Designing an antibody Fv against L-rhamnose mutarotase

The target was L-rhamnose mutarotase from Pseudoalteromonas rubra, an enzyme that interconverts the anomers of L-rhamnose.

Target sequence: MKSYGFSINFKDDASREHYEALHRDVWPEVKDAFEKMGIKSMQLFHMPPLKLFMYIEADERLVIERDFKQYVNIGPKVKEWDELCGGLLQRLENNQGVTDWLPMEKIYAYDRRDHRVEF

Starting Fv: VH: EVQLVESGGGLIQPGGSLRLSCSASEFTISSYDMTWVRQAPGKGLEWVSIIKNDGDTYYADSVKGRFSISRDDSRNTLYLQMNSLRAEDTAVYYCARLYVGRMFGPGVRTIEIWGQGTMVTVSS VL: QSALTQPPSASGSPGQSVTISCTGTRSDVLEKNFVSWYQQHPGKAPKLIISEDDVRPSGVPARFSGSKSGNRASLTVSGLQTEDEADYYCSSYDSSLNRNVFGTGTKVTVL

Backbone model:
Amino acid sequence: MKSYGFSINFKDDASREHYEALHRDVWPEVKDAFEKMGIKSMQLFHMPPLKLFMYIEADERLVIERDFKQYVNIGPKVKEWDELCGGLLQRLENNQGVTDWLPMEKIYAYDRRDHRVEF
Amino acid sequence: EVQLVESGGGLIQPGGSLRLSCSASEFTISSYDMTWVRQAPGKGLEWVSIIKNDGDTYYADSVKGRFSISRDDSRNTLYLQMNSLRAEDTAVYYCARLYVGRMFGPGVRTIEIWGQGTMVTVSS
Amino acid sequence: QSALTQPPSASGSPGQSVTISCTGTRSDVLEKNFVSWYQQHPGKAPKLIISEDDVRPSGVPARFSGSKSGNRASLTVSGLQTEDEADYYCSSYDSSLNRNVFGTGTKVTVL
């Protein structure tokens, strides 16, 4: 099981509200795509005013660089969702290219399954 | 279906002005980076201008100071104002949408949706 | 001056493979940025056939493939068919200049 953290900003507050509303009822096709990619858990965190954090846990099937490029080809509803949600995010331009989802460094992991605690 | 439809092309004399319009259907134009690309008869594709979803604008050196890209979010329409037109501005002008909306991983700026083009001829 | 250079033409017989190169005139253009490939038939708008170096959009035939290494990208059309006769352009978004750039274009002829 591997875990990954990413951060980005919402485009503006109206975009944040729309993004959050969409995630109250994520489309079945999108959740099916998560399963096909080997994603086991996904959590999104809003830090006011506009910061978005994504935490994912996945098995060995997920290859970030490959699958984040190609998942839109899983189906037309997945591509539609990607365009809809992604259009609500701020994209920063600098010398590194067009993306501004920033990968976060994992510095610690506690897994109760690896350290059983009797209560 | 997602569509871009350009209009406003035509014949104009050198030094003249022309405004191209691009109507978008089935998507919100302000959620995307939008661009104009032109193609002179028998020549290759040439990028002209971009307006980003945050409103920032950039121009090719050949048109900077003469052309202005804009959008009207209430009409869901992209514009290209072309002033001080020259014979070398003769081209088919395409309106296009960049794919910017990636939910996972790095965003991209790949031109995915093209309009049909509108012809601008600058001639005496 | 074009930021991306392509051969002006390429040809092949039906069933053969054709490979088109695309090289950045600055050494870091394609190293730092994704490349995309467009097909344009006469009188038609360009159509995206490869994005993000090697991703084939839905509906594009599997005989189209892309690759990139360093500052050089390639489009390969395998199993060449008569309808593949078209102009092909590579393109990239140069984030340091905030602009899309296009290759010089390659006319593919099916013999």

The modelled site comprised the target's helical residues within F68–N73 and K79–G86, the L89–W101 loop, and nearby F34, M42 and M54. Numbering is sequential along each chain and follows no antibody scheme. All structures and binding effects described here came from a structure prediction model, not from laboratory measurements.

1. Heavy-chain V108T was predicted to be harmless, and the starting design remained the running best. The starting Fv could not be placed reliably on the target, and the new CDR-H3 threonine found no consistent partner there.

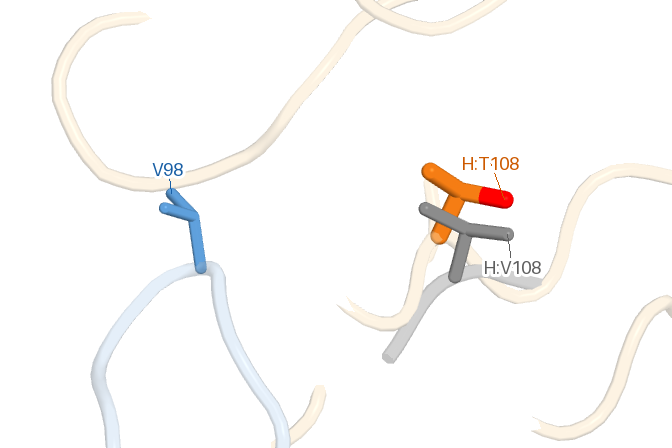
Heavy-chain V108T near target V98, with the old side chain gray, the new one orange and the target blue. Only one of the repeated predictions is pictured each time, with dashes for its possible hydrogen bonds; the description keeps to bonds found in a majority of the models.

2. Heavy-chain G101R was predicted to weaken binding and was dropped. The binding mode was uncertain with either residue at this CDR-H3 position, so contacts could not explain the decline.

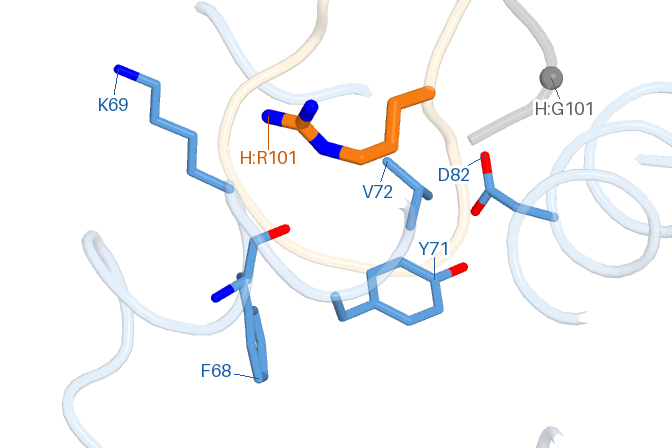
Heavy-chain G101R near target F68, K69, Y71, V72 and D82, with the old binder laid onto the new pose.

3. With heavy-chain R102G, predicted affinity was higher, and this became the running best. The Fv now took a defined pose, in which the backbone of this CDR-H3 glycine hydrogen-bonded to target R91. Removing a long side chain probably let the loop settle close to the target.

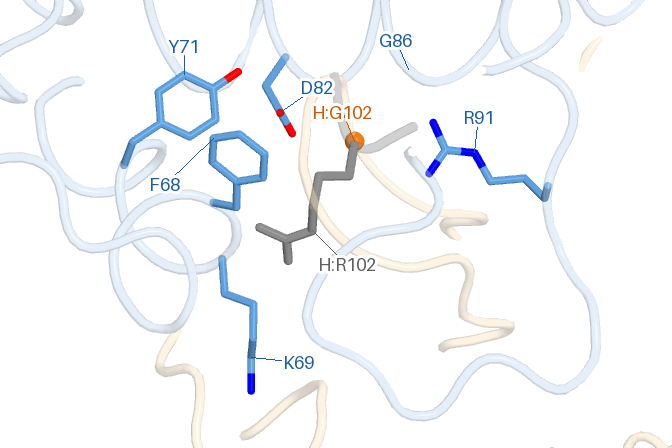
Heavy-chain R102G among target F68, K69, Y71, D82, G86 and R91.

4. Heavy-chain G107L was predicted to strengthen binding and was carried forward. Leucine kept the glycine's backbone hydrogen bond to target D100 and also lay against target R91 and E93. Covering the aliphatic stems of these charged residues apparently outweighed the loss of a hydrogen bond elsewhere in CDR-H3, between heavy-chain Y99 and target D82.

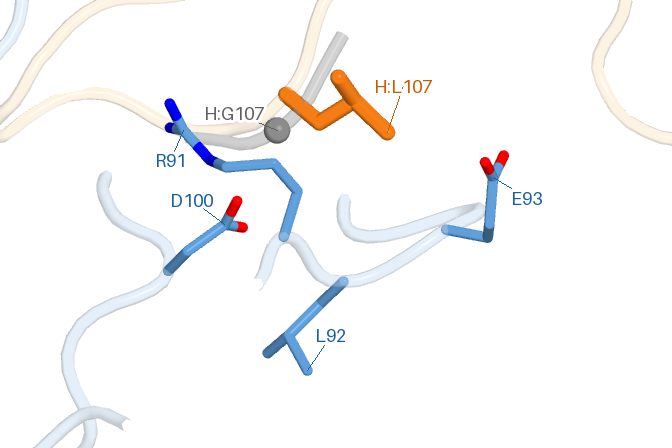
Heavy-chain G107L beside target R91, L92, E93 and D100.

5. Heavy-chain G102Y was predicted to be very harmful, so glycine stayed. The running best had a backbone hydrogen bond from here to target R91, whereas the variant had no dependable pose. The ring was probably too bulky for so close an approach.

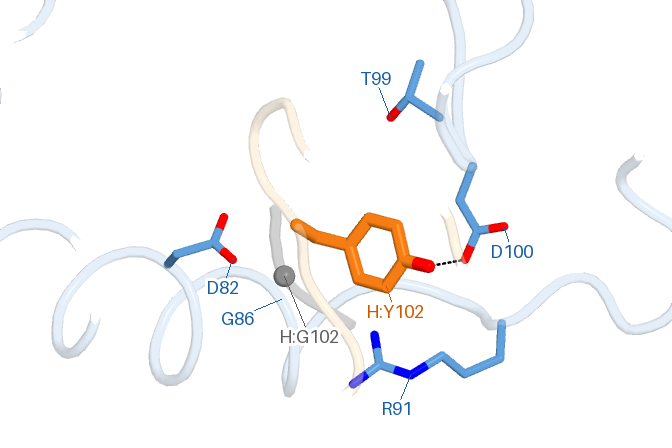
Heavy-chain G102Y near target D82, G86, R91, T99 and D100.

6. Predicted affinity was far lower for heavy-chain L107G/light-chain F34E, and the pair was discarded. The leucine had rested on target R91 and E93, and the CDR-L1 phenylalanine on target Q96, but now the whole pose was uncertain. Variant 3 had docked with heavy-chain G107, which suggested that the new glutamate contributed to the damage.

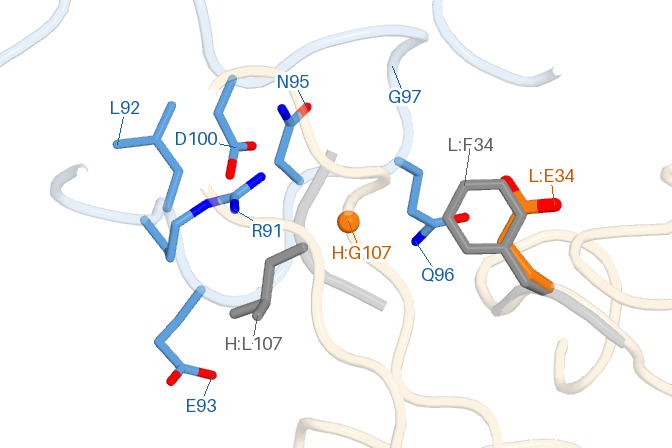
Heavy-chain L107G/light-chain F34E laid onto the earlier design's pose, near target R91, E93, N95, Q96 and D100.

7. Heavy-chain F104I/G105L was predicted to weaken binding greatly and was not kept. The phenylalanine had nestled among target F34, M54, F68 and Y71, while the glycine backbone hydrogen-bonded to target R91. No reliable pose remained. Isoleucine may have filled the pocket poorly, or leucine may have crowded the loop, but neither was tested alone.

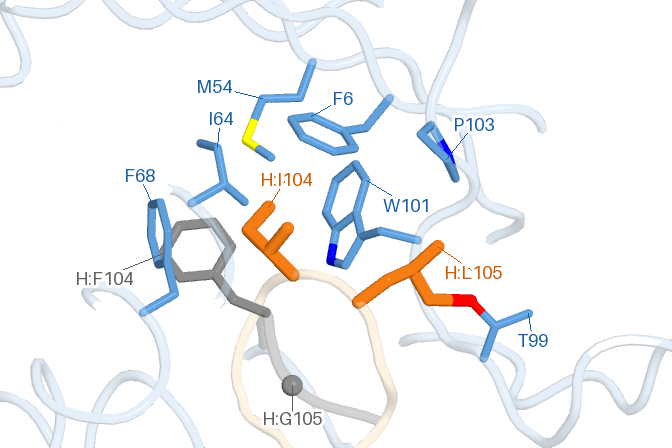
Heavy-chain F104I/G105L with target residues including M54, F68, T99 and W101.

8. Heavy-chain K52F/R109N was predicted to be strongly harmful and was dropped. In CDR-H2, K52 had only grazed target E93, while R109 in CDR-H3 had formed a salt bridge with it. The variant could not be docked with confidence. Removing positive charge beside that glutamate was a plausible cause, though the substitutions' effects could not be separated.

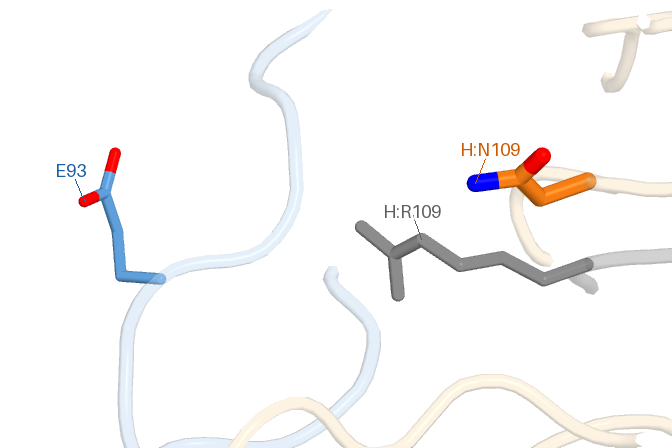
Heavy-chain R109N beside target E93.

9. Heavy-chain Y32K was predicted to strengthen binding greatly and became the running best. The CDR-H1 tyrosine had hardly reached target E83, whereas lysine formed a salt bridge with it. The hydrogen bond from heavy-chain Y99 to target D82 also returned. A flexible, positive side chain seemed well matched to this acidic patch of helix.

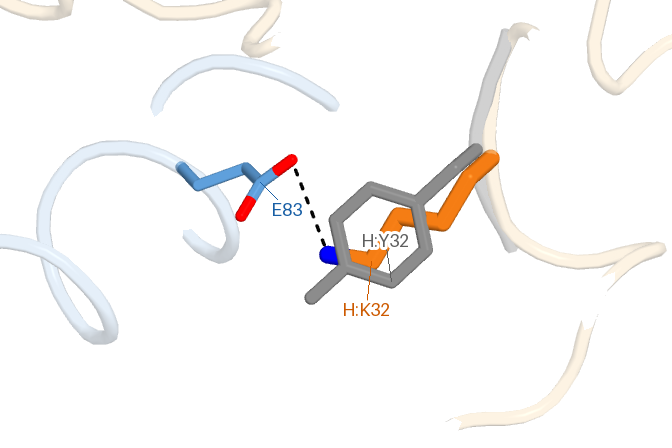
Heavy-chain Y32K beside target E83, with the old binder laid onto the new pose.

10. Light-chain E52W/P57T was predicted to be helpful, and both CDR-L2 substitutions were kept. Tryptophan lay against target K69, as glutamate had, and threonine, like proline, only brushed target N73. Heavy-chain P106 also gained contact with target K69. An indole can cover a lysine's hydrocarbon stem well, but neither substitution could be credited alone.

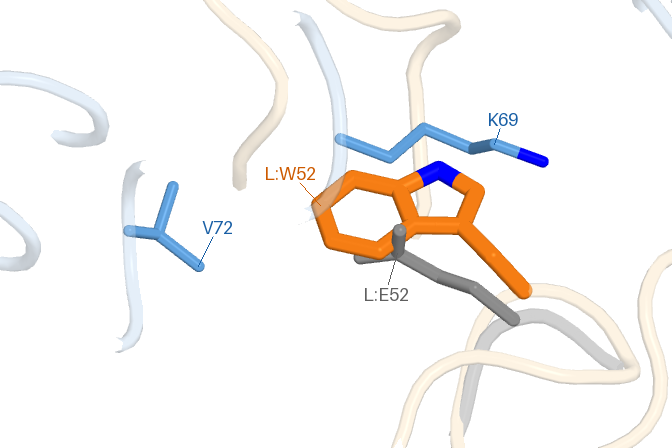
Light-chain E52W near target K69 and V72.

11. Heavy-chain G102K gave a much lower predicted affinity and was rejected. Lysine retained the backbone hydrogen bonds to target D82 and R91 and added packing against target G86, G87 and R91, but heavy-chain L107 lost its contact with R91. As with arginine and tyrosine here, a large side chain probably interfered with the loop's fit, despite the added contacts.

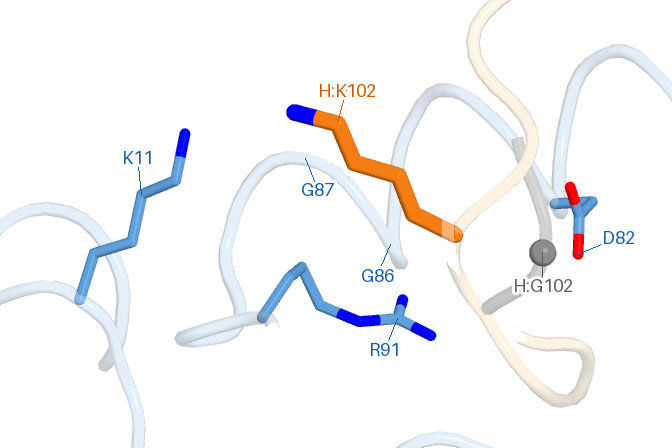
Heavy-chain G102K among target K11, D82, G86, G87 and R91.

12. Light-chain F34T left predicted affinity about the same and was not adopted. Phenylalanine's packing against target N95 and Q96 gave way to a marginal contact with target G97. A new main-chain hydrogen bond between light-chain K32 and target Q96 may have compensated.

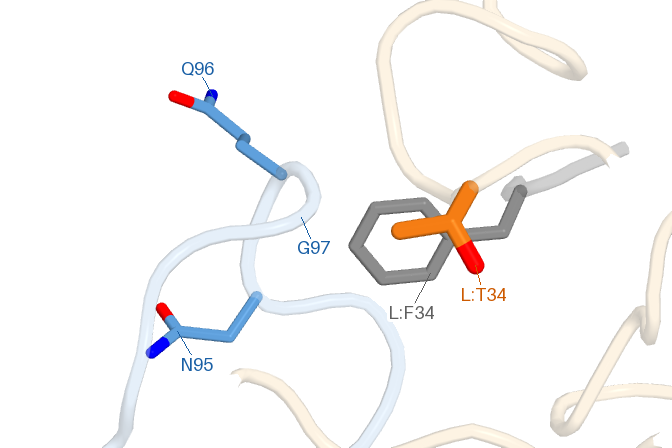
Light-chain F34T beside target N95, Q96 and G97.

13. Light-chain S95Y was predicted to be harmless, leaving the running best unchanged. The CDR-L3 serine had skimmed target E93 and N94. Tyrosine leaned on E93, but the salt bridge from heavy-chain R109 to that residue disappeared, so gain and loss may have cancelled.

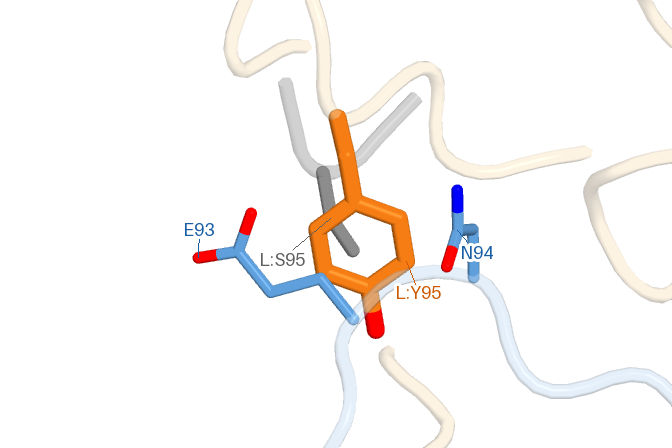
Light-chain S95Y near target E93 and N94.

14. Heavy-chain P106I was predicted to weaken binding sharply, so proline stayed. Both residues contacted target G97, V98 and T99, but isoleucine exchanged target K69 for N95 and Q96. The neighbouring heavy-chain G105 also switched its main-chain hydrogen bond from target F68 to D100. Proline's rigidity probably held the loop in a shape that reached both sides of the site.

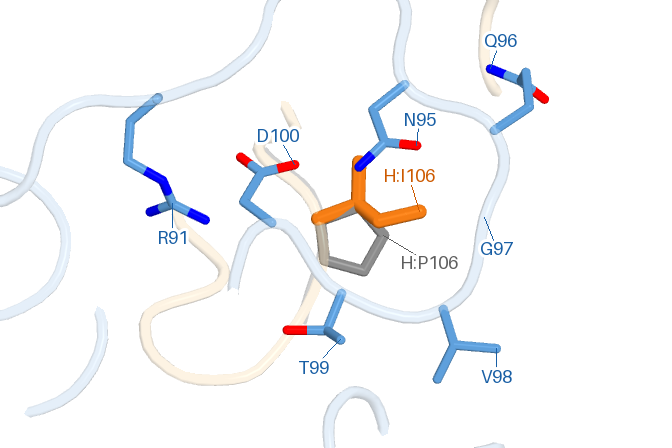
Heavy-chain P106I beside target R91 and N95 through D100.

15. Heavy-chain V100F was predicted to be neutral and was not carried forward. This CDR-H3 position kept its backbone hydrogen bond to target E83, and the ring added contact with target E83 and G87. Light-chain S58 lost its backbone hydrogen bond to target N73, possibly offsetting that gain.

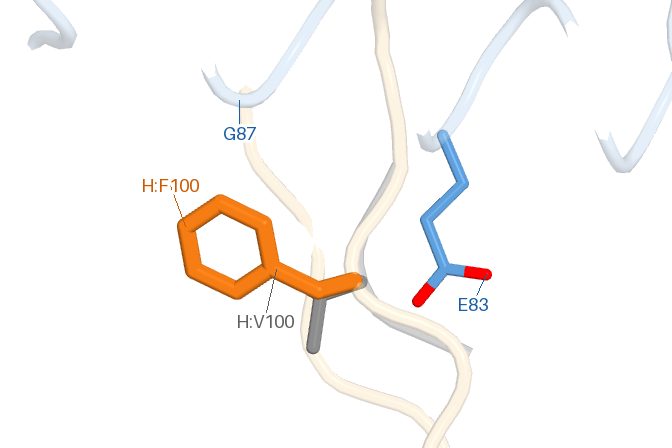
Heavy-chain V100F near target E83 and G87.

16. For heavy-chain F104Y/light-chain S58V, predicted affinity was essentially unchanged, and the running best stood. Tyrosine occupied the same pocket and kept the backbone hydrogen bond to target T99, touching target W101 in place of M42. The CDR-L2 valine still met target N73, though without the hydrogen bond. The pocket appeared to accept either aromatic ring.

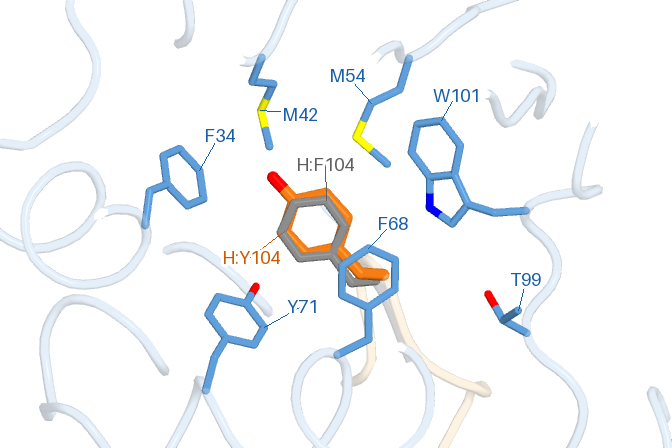
Heavy-chain F104Y among target F34, M42, M54, F68, Y71, T99 and W101.

The overall best was variant 10, carrying heavy-chain Y32K/R102G/G107L and light-chain E52W/P57T. Its predicted affinity was far higher than that of the starting Fv, and its interface was modelled with confidence.

Final Fv: VH: EVQLVESGGGLIQPGGSLRLSCSASEFTISSKDMTWVRQAPGKGLEWVSIIKNDGDTYYADSVKGRFSISRDDSRNTLYLQMNSLRAEDTAVYYCARLYVGGMFGPLVRTIEIWGQGTMVTVSS VL: QSALTQPPSASGSPGQSVTISCTGTRSDVLEKNFVSWYQQHPGKAPKLIISWDDVRTSGVPARFSGSKSGNRASLTVSGLQTEDEADYYCSSYDSSLNRNVFGTGTKVTVL

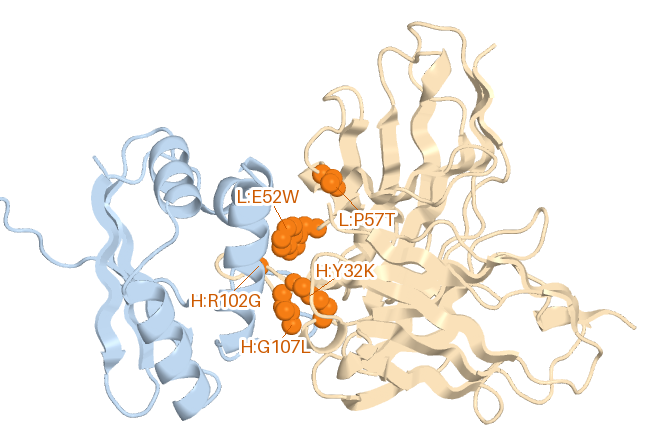
The final complex, with the target pale blue, the binder pale orange and side chains that differ from the start as orange spheres.

Overall, the predictions favored an interface carried by CDR-H3. On the heavy chain, that meant glycine at 102 for a close backbone approach to target D82 and R91, an aromatic ring at 104 in the hydrophobic pocket, G105 and P106 shaping the turn, and leucine at 107 against target R91 and E93. Positive residues flanked this core, with heavy-chain K32 paired to target E83 and heavy-chain R109 to target E93. The light chain gave support around target K69, N73 and Q96, where W52 and T57 were favored as a pair, and it tolerated threonine at 34 and tyrosine at 95.

The predictions argued against large side chains at heavy-chain 102, isoleucine at heavy-chain 106 and, in the starting background, arginine at heavy-chain 101. They also disfavored the heavy-chain pairs F104I/G105L and K52F/R109N, and probably glutamate at light-chain 34.